# Substitutions in a minibinder against a response regulatory domain

The target was a response regulatory domain-containing protein from the Cyanobacteriota/Melainabacteria group.

Target sequence: MASILIIDDSAVQRVILRKILEKEGHDIIGDSSSGQDAIKLYKETKPDIVILDIVLYDANGIAILDELMNYDKQANVIMCSCTALRNVIAESIQLGAKGFMVKPVKSHLLLKTINKIMETNKSINESKNIS

Starting binder sequence: GIPMTPEEREEFENHADAFAEYWELDPEIGLLFLKSLGPRGPLLMEVAKEREDLRELIELFEEKLEEDPDNFERAFAEAYAEVKRRRQ

All structures and binding outcomes described here were computed, and none was measured.

## The target surface around Val12 and Ile16

In the first trial, L32S in the binder's second helix was predicted to be detrimental to binding. Leu32 had lain against the target's Val12 and Val15, whereas serine reached only Val12, probably being too small and polar to cover both. The binder also lost a hydrogen bond from Glu21 to the target's His108 and a contact from Leu25 to the target's Ile20.

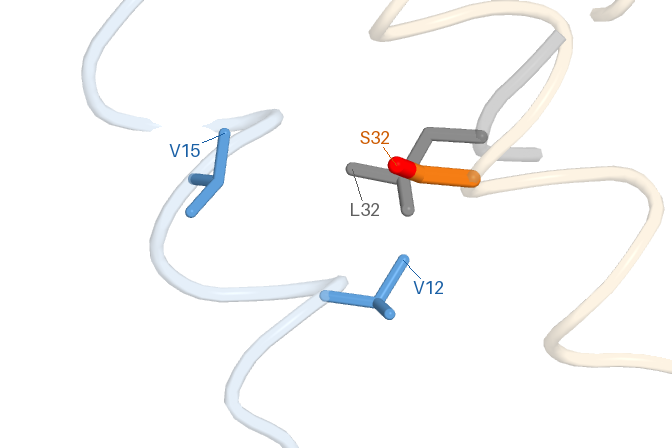
L32S beside the target's Val12 and Val15, with the old side chain in gray, the new one in orange and target residues in blue. These views use one predicted model apiece and draw its polar contacts as dashes; the text goes by what most predictions agree on, which may be fewer bonds.

Engineered into the first helix of the parent sequence, Y22L greatly loosened predicted binding. Tyr22 had rested on the target's Ile16 and hydrogen-bonded to the backbone of Val105. Leucine is hydrophobic but shorter and cannot form that bond, which may explain why the variant could not be placed reliably on the target.

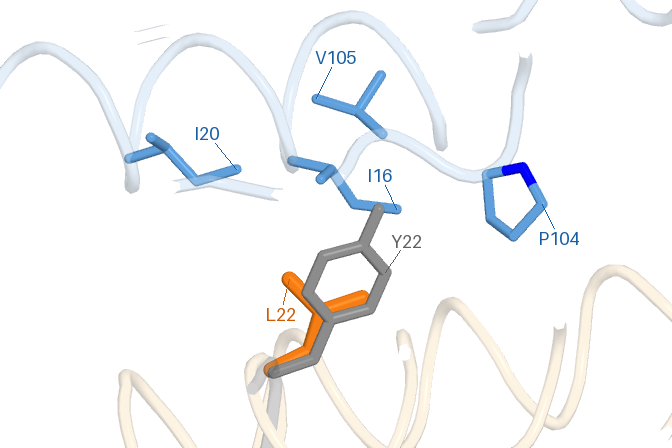
Y22L with the target's Ile16, Ile20, Pro104 and Val105.

## The polar contacts and the neighbourhood of Pro104

Relative to the parent sequence, N14D in the first helix made the modelled interaction stronger. Asn14 had formed a hydrogen bond with the target's Lys106, and aspartate turned this into a salt bridge. The side chains are almost the same size, so the gain probably came from the negative charge. Asp14 was carried forward.

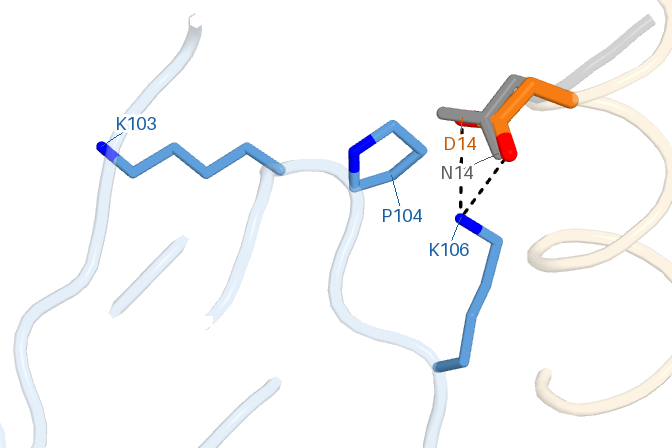
N14D with the target's Lys103, Pro104 and Lys106.

The computed consequence of E21H, also in the first helix, was severely weakened binding. Glu21 had lain along the target's Lys106, Ser107 and His108, hydrogen-bonding to Ser107, its backbone and His108. No dependable complex emerged with histidine, whose largely neutral ring presumably could not reproduce the bonds of a carboxylate.

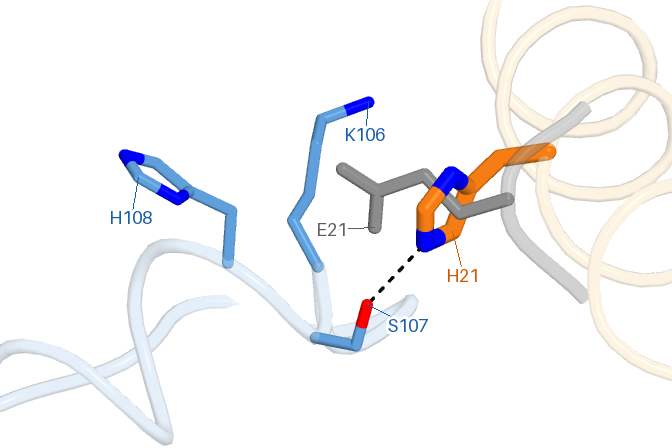
E21H with the target's Lys106, Ser107 and His108.

According to the prediction, D26F made the binder much worse at holding the target. Asp26, in the loop between the first two helices, had formed a salt bridge with the target's Lys19. Phenylalanine offered the lysine no opposite charge and may also have disturbed the loop. The variant's position on the target was left uncertain.

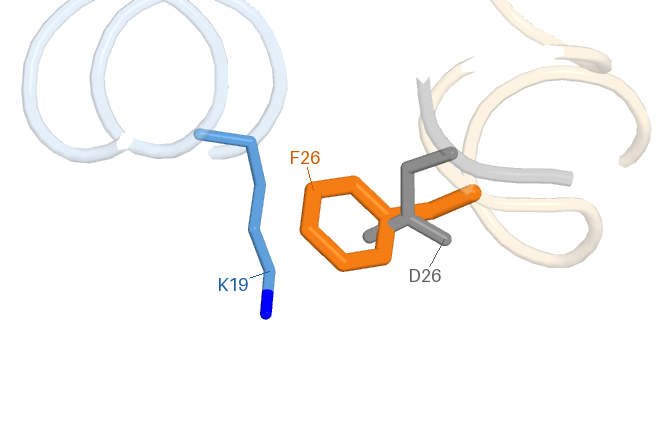
D26F with the target's Lys19.

As far as predicted binding went, E21Q was highly detrimental. Glutamine keeps the length of the binder's Glu21, yet it gave no credible binding arrangement. This suggested that the bonds to the target's Ser107 and His108 depended on a charged group in which both oxygens accept hydrogen bonds, and that shape alone was insufficient.

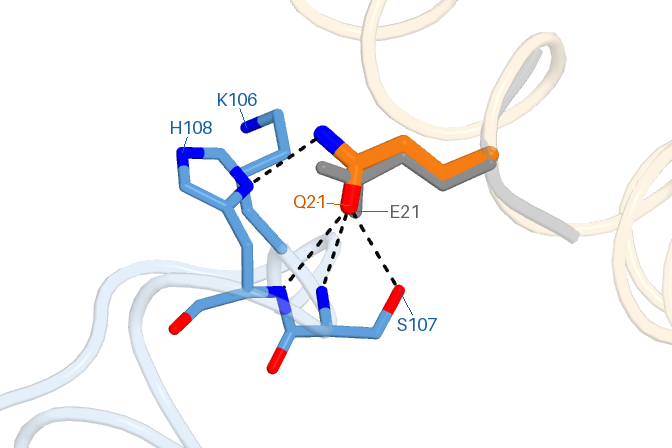
E21Q with the target's Lys106, Ser107 and His108.

Introduced into the second helix, F33M sharply loosened modelled binding. The ring of Phe33 had contacted the target's Ile16 and Pro104, bridging a helix and a loop. With methionine the complex could not be modelled with confidence, perhaps because a flexible chain filled this space less well than a flat, rigid ring.

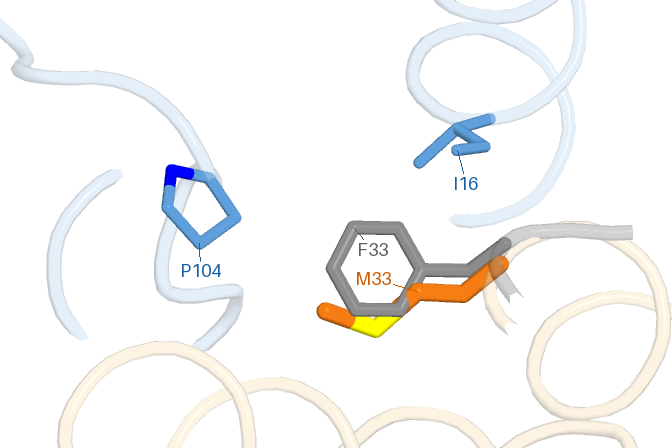
F33M with the target's Ile16 and Pro104.

## The target helix from Val12 to Lys23 and the binder scaffold

Compared with the parent sequence, L32K made the predicted interaction weaker. Like serine, lysine kept the contact with the target's Val12 and lost Val15, so the position seemed to need a nonpolar side chain, and length was no substitute. The binder's Leu25 gained contact with the target's Lys19, while Glu21 fitted less closely against Ser107 and His108.

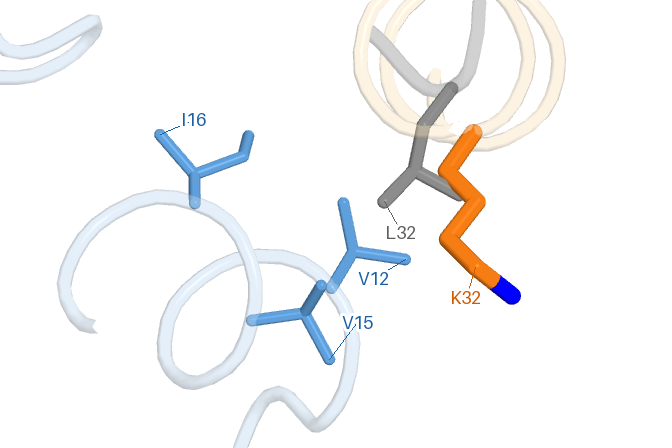
L32K with the target's Val12, Val15 and Ile16.

The predicted consequence of D26W was greatly weakened binding, with no trustworthy placement on the target. As with phenylalanine, a bulky ring replaced the loop aspartate that had paired with the target's Lys19. Lost charge and added bulk were both plausible causes, and these trials did not separate them.

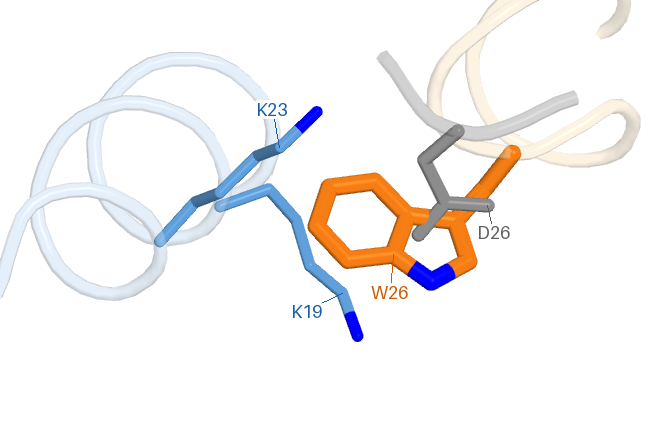
D26W with the target's Lys19 and Lys23.

In the prediction, L25I at the end of the first helix made the binder better at holding the target. Isoleucine touched the target's Ile20 and Lys23, just as leucine had, and the binder's Tyr22 now reached Ile20 as well. The different branching may have let the neighbouring side chains settle more closely. Ile25 was retained alongside Asp14.

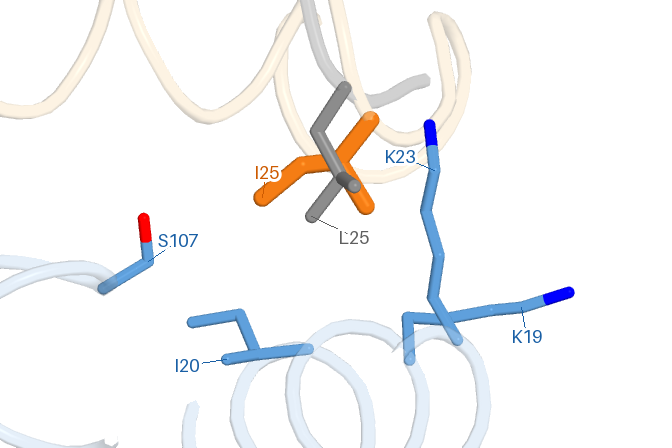
L25I with the target's Lys19, Ile20, Lys23 and Ser107.

For computed binding, A77L in the binder's fifth helix was beneficial. Neither alanine nor leucine made steady contact with the target, so the interface did not explain the gain. The larger side chain may have improved the binder's internal packing. Leu77 joined the parent sequence.

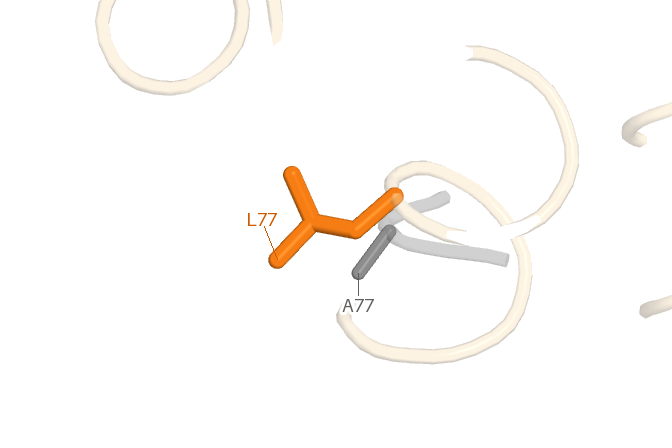
A77L, with no target residue close enough to be drawn.

## The surface around Ile16 and Lys19

Placed in this parent sequence, Y22H drastically loosened predicted binding and left the docking uncertain. The binder's Tyr22 had contacted the target's Ile16 and Ile20 while bonding to the Val105 backbone. Histidine is aromatic and can form hydrogen bonds, but is shorter and more polar. Together with the leucine result, this implied a need for tyrosine's combination of reach, nonpolar surface and terminal hydroxyl.

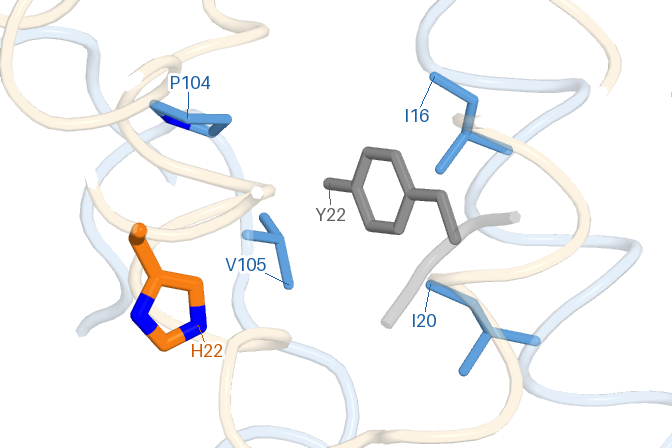
Y22H laid onto the earlier design's pose, with the target's Ile16, Ile20, Pro104 and Val105.

Relative to the parent sequence, E28Q in the second helix made the modelled interaction neither clearly stronger nor weaker. Neither side chain engaged the target consistently, which probably made the charge dispensable. The binder's Ile25 picked up a packing contact with the target's Lys23 without evident benefit, and Glu28 was kept.

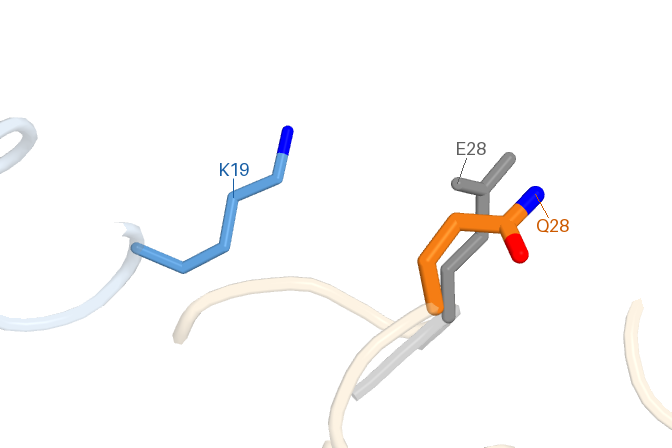
E28Q with the target's Lys19.

The expected consequence of I29Y, in the same helix, was much weaker binding. Ile29 had fitted against the target's Ile16 and Lys19, whose long side chain offers some nonpolar surface. Tyrosine yielded no convincing complex, possibly because its ring was too large for the space between the helices.

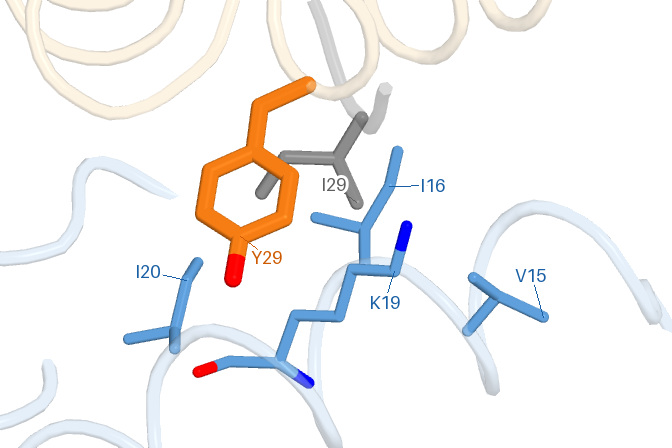
I29Y with the target's Val15, Ile16, Lys19 and Ile20.

According to the model, F33Y made the binder far worse at holding the target. Tyrosine preserved the contacts with the target's Ile16 and Pro104, and the binder's Asp14 additionally touched Pro104, so the contacts did not account for the decline. One possibility was that the added hydroxyl was poorly accommodated in nonpolar surroundings.

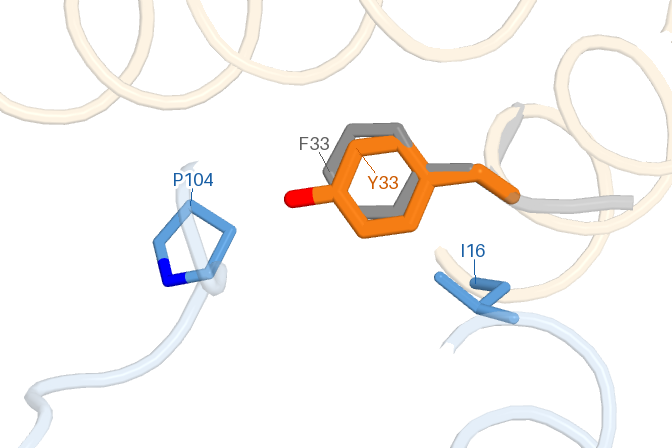
F33Y with the target's Ile16 and Pro104.

## The binder's first helix

In terms of predicted binding, E21V was strongly detrimental. In this parent sequence, Glu21 had hydrogen-bonded to both the side chains and the backbone of the target's Ser107 and His108. Short, nonpolar valine could supply none of these bonds, and no reliable bound structure was obtained. As with histidine and glutamine, loss of the carboxylate was the likely cause.

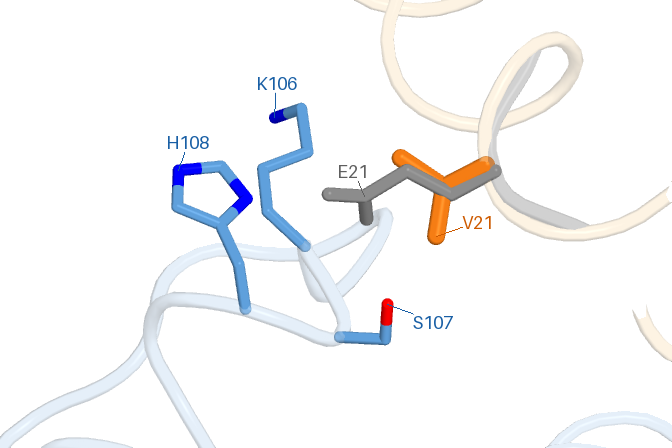
E21V laid onto the earlier design's pose, with the target's Lys106, Ser107 and His108.

Built into the parent sequence, A18Y severely loosened computed binding. The methyl group of the binder's Ala18 had sat against the target's Pro104 and Lys106. Such a close approach probably left no room for tyrosine, and the variant had no well-defined position on the target.

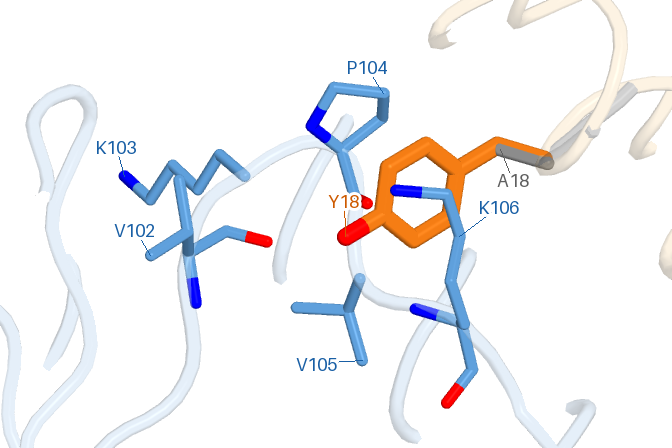
A18Y laid onto the earlier design's pose, with the target's Val102, Lys103, Pro104, Val105 and Lys106.

Against the parent sequence, I25M made the predicted interaction much weaker. The steady contact of the binder's Ile25 had been a backbone hydrogen bond to the target's Lys23, whereas methionine leaned on Ile20 and Lys23. Meanwhile, the binder's Tyr22 lost contact with Ile20, and Glu21 lost its bond to the His108 backbone. The longer side chain may have made its own contacts at its neighbours' expense.

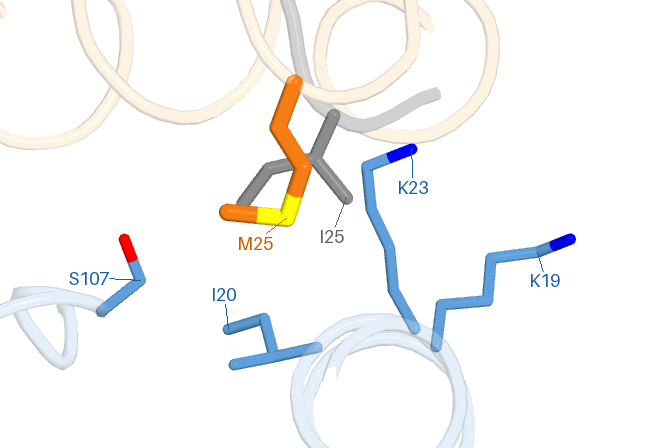
I25M with the target's Lys19, Ile20, Lys23 and Ser107.

## The interface as a whole

The best design combined N14D, L25I and A77L. It was predicted to bind far better than the starting design, and its interface was modelled with confidence.

Final binder sequence: GIPMTPEEREEFEDHADAFAEYWEIDPEIGLLFLKSLGPRGPLLMEVAKEREDLRELIELFEEKLEEDPDNFERAFLEAYAEVKRRRQ

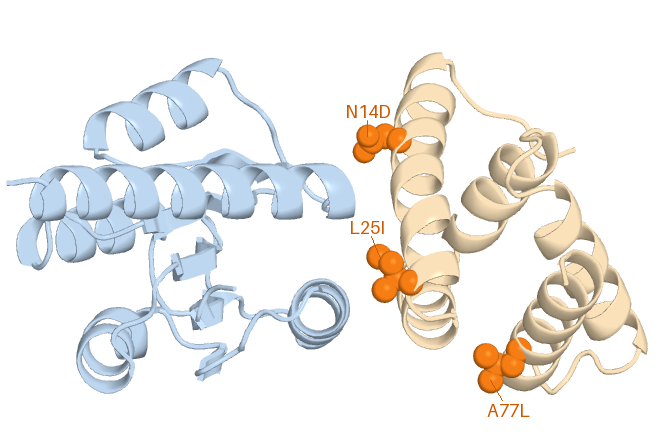
The final complex, with the target in pale blue, the binder in pale orange and the side chains that differ from the start as orange spheres.

The predictions favored a closely fitted nonpolar centre. On the binder, this meant Tyr22 against the target's Ile16 and Ile20 and bonded to the Val105 backbone, Phe33 between Ile16 and Pro104, Ile29 against Ile16 and Lys19, and Leu32 over Val12 and Val15. A small residue appeared necessary at position 18, facing Pro104 and Lys106. At position 25, isoleucine was preferred to leucine and methionine, apparently for its effect on neighbouring contacts.

Around this centre, the predictions favored acidic binder residues: Asp14 for the target's Lys106, Asp26 for Lys19, and Glu21 for Ser107 and His108. Away from the contacts, leucine was preferred to alanine at position 77, and the charge at position 28 mattered little. The binder's His15, Asp17 and Ser36 also touched the target but were not varied.

The changes to avoid, by these predictions, were removing the carboxylate at binder position 21, putting large rings at 18, 26 or 29, placing polar residues at 32, and replacing Tyr22 or Phe33, even with similar side chains.